Side-chain edits in a minibinder against a DUF4065 domain-containing protein

The target is a DUF4065 domain-containing protein from Sphingomonadaceae, and the sequence used may represent a single domain. Its site combines largely nonpolar helical surfaces with loops that offer backbone hydrogen-bonding groups.

Target sequence: MGKELEHAGYSVRGIANWVLDYSESYGYSQTNMALNKLVFFVIEAVLLNSGKLLTNAKIEAWDHGPVFREVYHDFKGFGDRPIEGRASFFSTRSGQLERAQVALCPEDESEIASVLRPLIPMSASQLRALSHVENGAWDRVWSYDGFANPGMEITPEIMLAAAARRGDADEDG

Starting binder, 77 residues: VRRRDDDDDDDDDDELYDRAIRVVARRYRGMQSKLRARAAANGGPPTLAEIRSFYSRFWQAMAQELLEVPERIAARR

Helix 1 of the binder runs past target Met122, Gln126 and Leu130 to the Val133–Gly136 loop and the Ala162–Ala164 patch. Helix 2 covers target Ala45, Leu48, Asn49 and the surface around Pro118. All structures here are computer models, and all binding effects are predicted from them rather than measured. Each variant is made from and compared with the template, the best binder at that point.

(1) Grafting Gln32→Glu + Arg52→Met + Tyr55→Glu onto the starting binder greatly loosens its predicted grip. In the template, Gln32 hydrogen-bonds to the backbone of target Asn135 and Ala162, Arg52 bonds to that of target Asn49, and Tyr55 covers target Ala45, Leu48 and Asn49. The variant cannot be placed reliably. Lost hydrogen-bond donors and a charge replacing an aromatic ring are plausible causes, but cannot be separated.

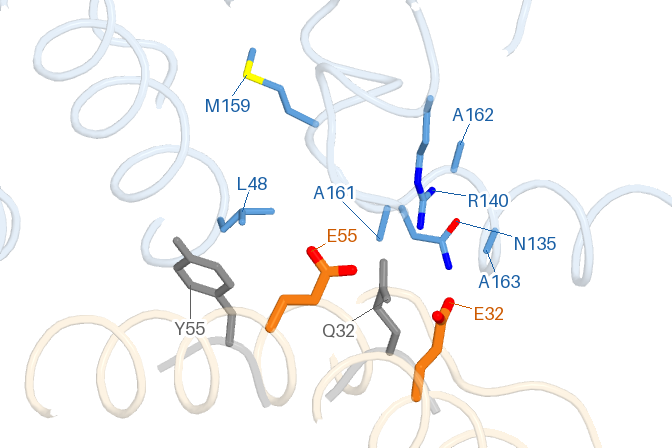
Tyr55→Glu and Gln32→Glu near target Leu48, Asn135 and Ala162, with old side chains gray, new ones orange and target residues blue. Here and below, any dashes link polar atoms that lie close in one sampled model; only those that persist from model to model count as bonds in the text.

(2) The Ile21→Ser + Gln32→Leu + Leu35→Met variant seems, in the model, to bind far less strongly than the template. On helix 1, Ile21 originally nestles among target Met122, Gln126, Ala129 and Leu130, while Leu35 meets target Ala163 and Ala164. The new contacts are uncertain, although serine offers much less nonpolar surface and leucine cannot reproduce the hydrogen bonds of binder Gln32.

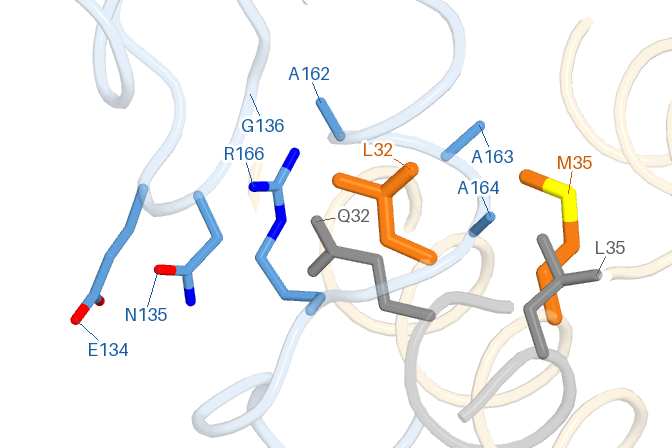
Gln32→Leu and Leu35→Met beside target Asn135 and Ala162–Ala164.

(3) Introducing Tyr17→Trp + Asn42→Thr + Gly44→Arg raises predicted affinity. On helix 1, Trp17 keeps the tyrosine's contacts with target Met122 and Gln126 and also reaches Pro121. Positions 42 and 44 make no lasting contact before or after. Elsewhere, binder Asp14 loses its hydrogen bond to target Gln126, and binder Leu35 leaves target Ala163. The broader indole ring may explain the gain, though no variant isolates it. All three edits enter the template.

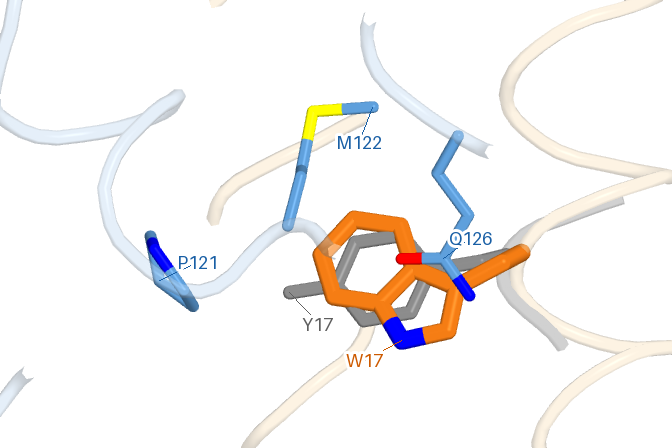
Tyr17→Trp beside target Pro121, Met122 and Gln126.

(4) The Tyr28→Trp + Arg52→Met + Leu66→Ala edits severely compromise predicted affinity. Trp28 retains the tyrosine's contacts with target Val133 and Gly136, adds Asn135, Ala162 and Ala163, and bonds to the Asn135 backbone. Met52, like arginine, lies against target Asn49 and Ser50, whereas Ala66 touches target Pro118 instead of Met122. The extra contacts do not explain the decline, which could reflect lost leucine packing or a cost of either other edit.

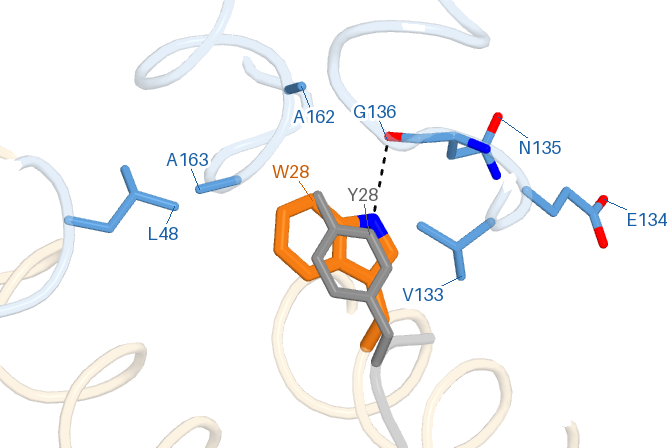
Tyr28→Trp with target Val133–Gly136, Ala162 and Ala163.

(5) Grafting Arg36→Tyr + Pro45→Gly + Pro70→Ile onto the template sharply loosens its modelled grip. Beforehand, Arg36 only grazes target Ala164, loop residue Pro45 has no regular partner, and Pro70 on helix 2 rests on target Pro121. No dependable arrangement emerges for the variant. Replacing two prolines could alter the binder's shape or flexibility, but the tyrosine may also contribute.

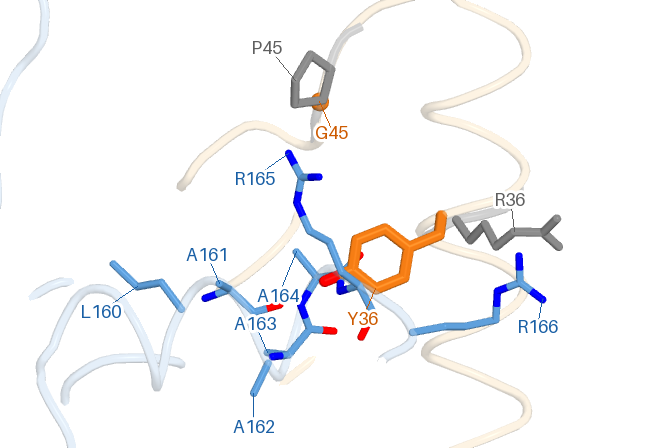
Arg36→Tyr and Pro45→Gly near target Leu160–Arg166, with the variant overlaid on the template's pose.

(6) The Arg52→Lys variant is predicted to bind about as strongly as the template. Lysine on helix 2 keeps the contact with target Asn49 but gives up Ser50, suggesting that another long, positively charged side chain can serve here. The template retains arginine.

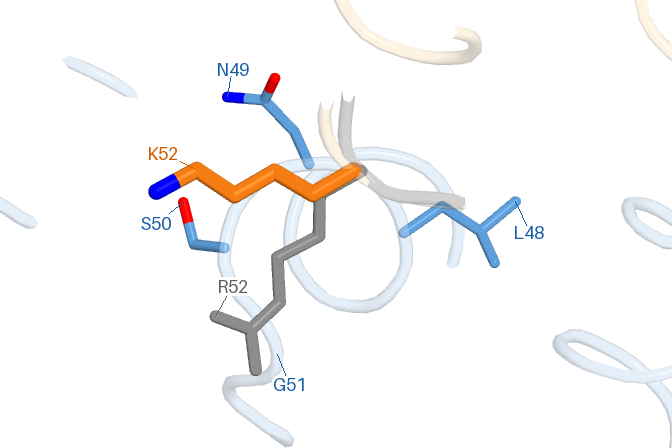
Arg52→Lys beside target Leu48–Gly51.

(7) Introducing Tyr28→Asp greatly lowers computed affinity. The tyrosine on helix 1 lies against target Val133 and Gly136, whereas aspartate only brushes Val133 and Glu134. Binder Gln32 also loses both hydrogen bonds to the target backbone, and binder Met31 leaves target Ala163, although binder Leu66 gains target Pro118. This single edit suggests that the ring both covers the loop and holds its neighbors in place, which a short, charged side chain cannot do.

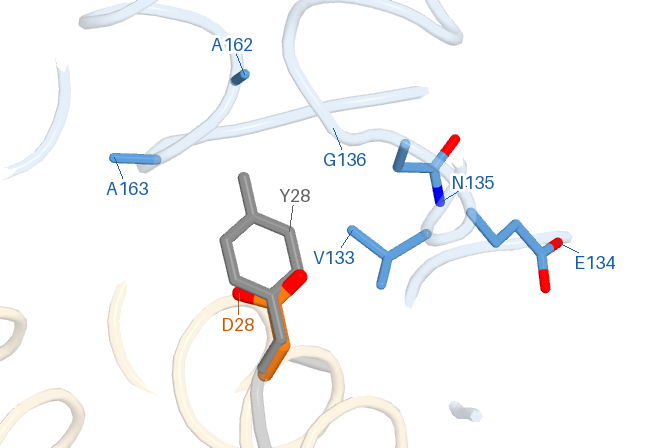
Tyr28→Asp with target Val133–Gly136, Ala162 and Ala163.

(8) The Arg29→Asn + Ile51→Glu + Leu66→Ile edits heavily compromise predicted affinity. In the template, Arg29 skims target Glu134, Ile51 sits against target Ala164, and Leu66 meets target Met122. The variant's placement is unresolved. Burying a carboxylate at position 51 could be costly, and β-branched isoleucine may fit position 66 less well than leucine.

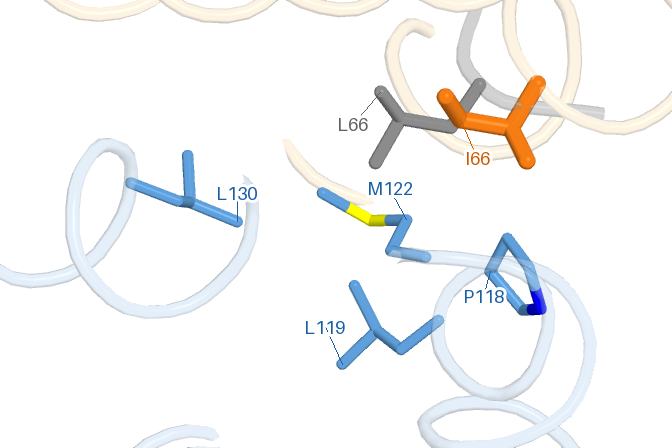
Leu66→Ile near target Pro118, Leu119, Met122 and Leu130.

(9) Grafting Asp12→Glu + Arg26→Asp + Lys34→Ala onto the template leaves its predicted grip essentially unchanged. None of these helix 1 positions holds a contact with the target in either design, which probably explains why even a charge reversal is tolerated. The edits are not kept.

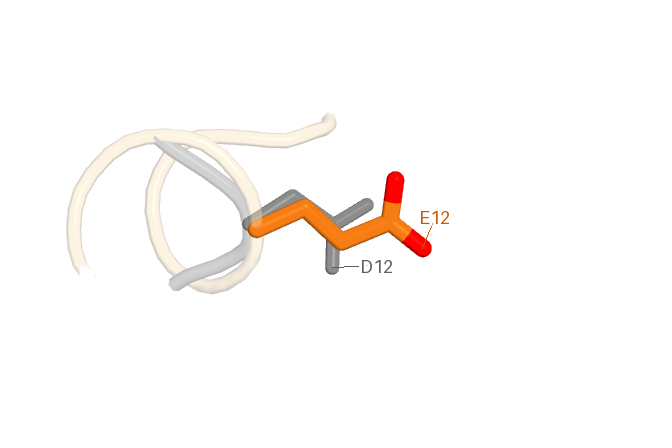
Asp12→Glu, with no target residue near enough to be drawn.

(10) The Arg52→Asp + Ser56→Pro + Leu67→Phe variant is expected to bind far less strongly than the template. Along the unedited helix 2, Arg52 contacts target Asn49 and Ser50, Ser56 lightly touches target Asn49, and Leu67 lies on target Arg117 and Pro118. Modelling gives no trustworthy complex for the variant. Proline may disrupt the helix, though the reversed charge and bulkier ring are also candidates.

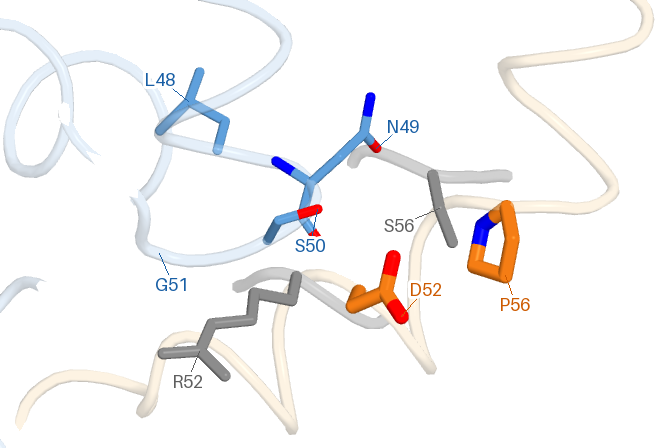
Arg52→Asp and Ser56→Pro near target Leu48–Gly51, with the variant overlaid on the template's pose.

(11) Introducing Asp14→Asn keeps predicted affinity about level. Both side chains make only glancing contact from helix 1 to target Gln126, so the negative charge appears to matter little here. Aspartate stays in the template.

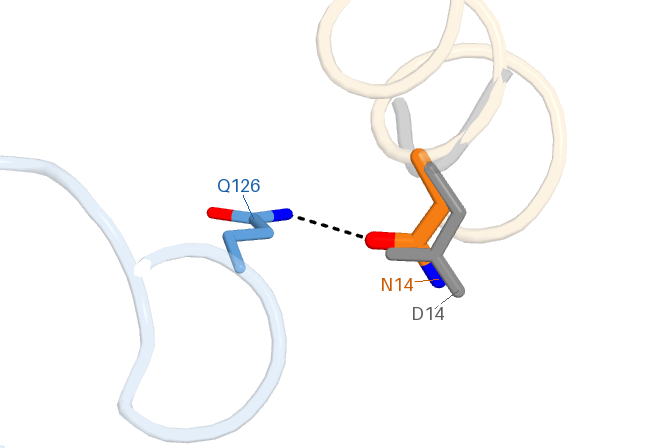
Asp14→Asn beside target Gln126.

(12) The Pro46→Ser edit boosts predicted affinity. In the loop between the binder's helices, proline rests on target Ala164, while serine only grazes Ala164 and Arg166. These contacts do not account for the gain, though a more flexible loop might let the helices settle better. Ser46 is carried forward.

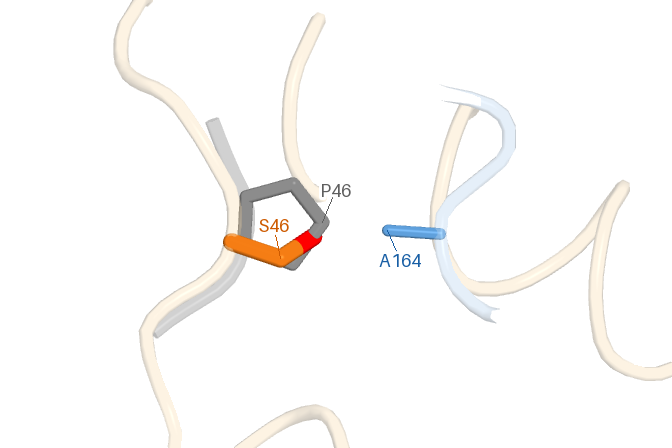
Pro46→Ser beside target Ala164.

(13) Grafting Ser56→Thr onto the new template leaves its modelled grip much the same. Either residue hydrogen-bonds from helix 2 to target Asn49, so the shared hydroxyl seems sufficient. Binder Ile21 loses contact with target Leu130 at no evident cost. The edit is not adopted.

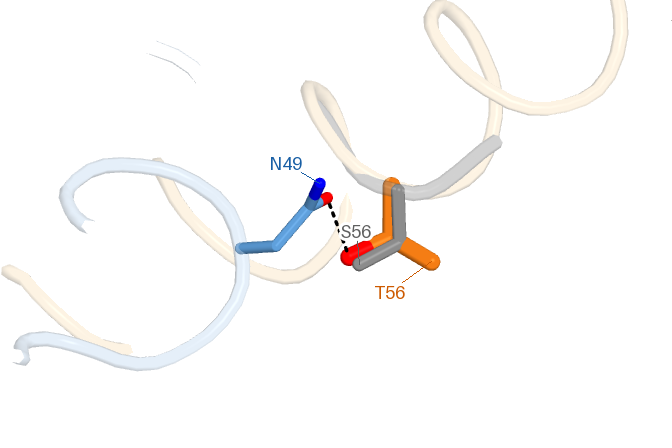
Ser56→Thr beside target Asn49.

(14) The Arg4→Pro + Asp6→Gly + Trp59→Gln variant seems, by prediction, to bind about as strongly as the template. Positions 4 and 6, in the N-terminal loop, form no persistent contacts in either design. Trp59 on helix 2 covers target Ala45, Ser114 and Val115, whereas glutamine merely skims Ala45, Asn49 and Val115. The large ring may therefore contribute less than its contacts imply, unless the other edits compensate. The template is unchanged.

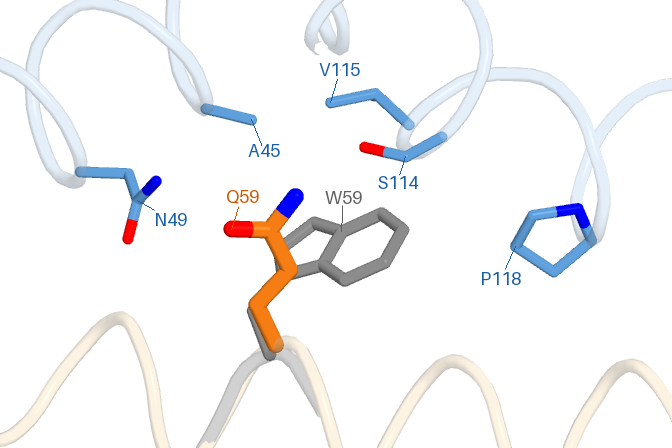
Trp59→Gln among target Ala45, Asn49, Ser114 and Val115.

(15) Introducing Gln32→Arg + Arg36→Met + Ala63→Gln greatly lowers predicted affinity. Arg32 touches target Asn135 but lacks glutamine's bonds to the Asn135 and Ala162 backbone. Met36 removes a like-charge pairing with target Arg165, along with most of that contact. Gln63 stays on target Pro118 and adds hydrogen bonds to Ser114. Binder Leu66 gains target Pro118, but binder Ile21 and Met31 lose target Ala129, Leu130 and Ala163 between them. A loosened helix 1 plausibly outweighs the additions on helix 2.

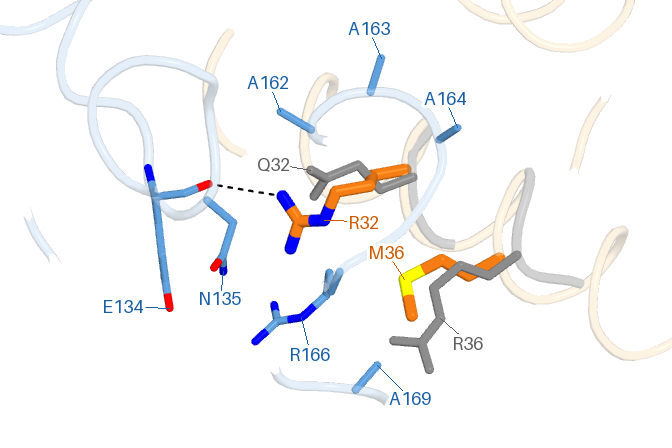
Gln32→Arg and Arg36→Met near target Asn135, Ala162–Ala164 and Arg166.

(16) The Arg4→Pro edit alone spares predicted affinity. Neither residue engages the target consistently, in keeping with an N-terminal loop outside the interface. The template keeps arginine.

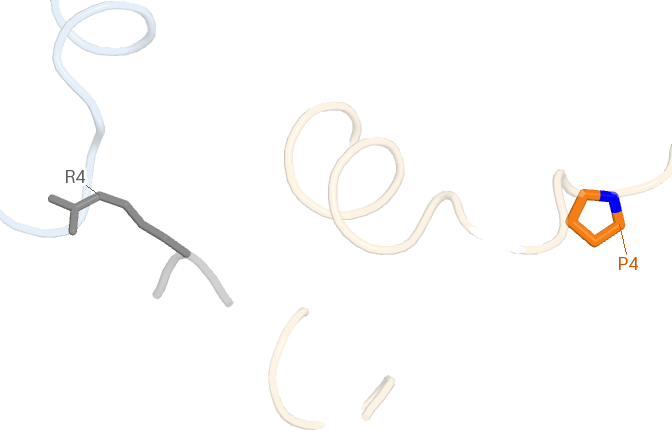
Arg4→Pro, with the template overlaid on the variant's pose and no target residue within drawing range.

(17) Grafting Leu66→Tyr onto the template drastically loosens its predicted grip. Leucine on helix 2 lies against target Met122, and with tyrosine the binder finds no well-defined position. Because this edit stands alone, it suggests that the nonpolar surface there accommodates a large, hydroxyl-bearing ring poorly.

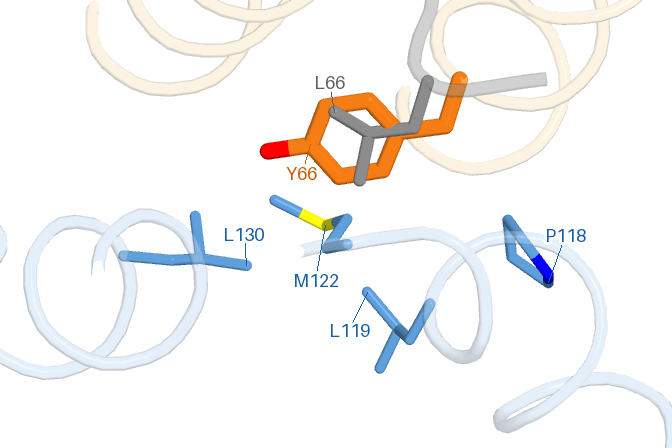
Leu66→Tyr near target Pro118, Leu119, Met122 and Leu130.

(18) The Leu35→Phe variant is predicted to bind less strongly than the template. Leucine on helix 1 contacts target Ala164, and phenylalanine reaches Ala163 as well. The added contact does not explain the loss, although a rigid ring may sit awkwardly on these alanines. Leucine is retained.

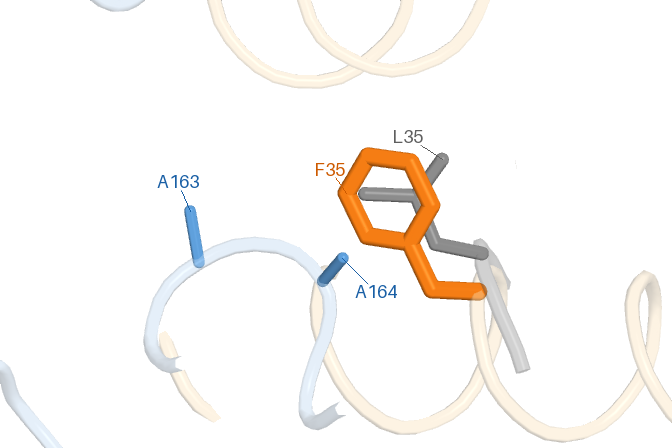
Leu35→Phe beside target Ala163 and Ala164.

The best design overall is variant 12, which carries Tyr17→Trp + Asn42→Thr + Gly44→Arg + Pro46→Ser. It is predicted to bind more strongly than the starting binder, and its interface is modelled with confidence.

Final binder: VRRRDDDDDDDDDDELWDRAIRVVARRYRGMQSKLRARAAATGRPSTLAEIRSFYSRFWQAMAQELLEVPERIAARR

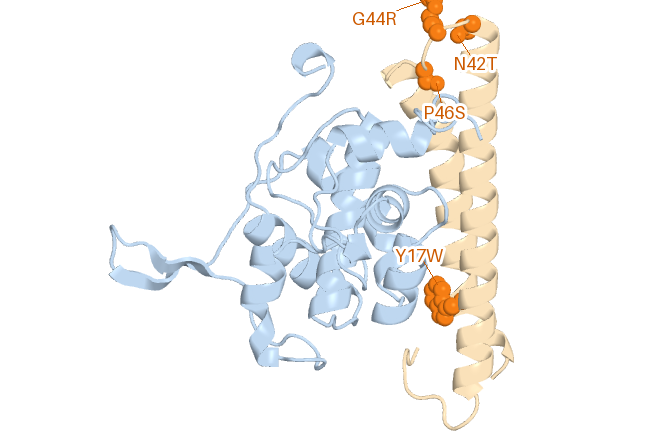
The final complex, with the target pale blue, the binder pale orange and side chains that differ from the start as orange spheres.

On helix 1, the predictions favor tyrosine at position 28 against target Val133 and Gly136, and leucine over phenylalanine at 35 against target Ala164. Glutamine at 32 appears suited to the backbone of target Asn135 and Ala162, as does tryptophan at 17 to target Pro121, Met122 and Gln126, although both inferences rest on combined edits. The same caution applies to nonpolar packing by binder Ile21, Ile51 and Tyr55. On helix 2, the predictions favor leucine at 66 against target Met122. Beside target Asn49, they accept arginine or lysine at 52 and serine or threonine at 56. Serine is preferred to proline at loop position 46, while binder positions 4 and 14, and perhaps 59, tolerate the changes tried.

The clearest things to avoid are a short acidic residue at 28 and tyrosine at 66. Combined edits also argue against acidic residues at 51, 52 and 55, proline at 56, and giving up the hydrogen bonds of binder Gln32. Overall, the predictions favor well-fitted nonpolar side chains and preserved bonds to the target backbone over bulk that merely adds contacts.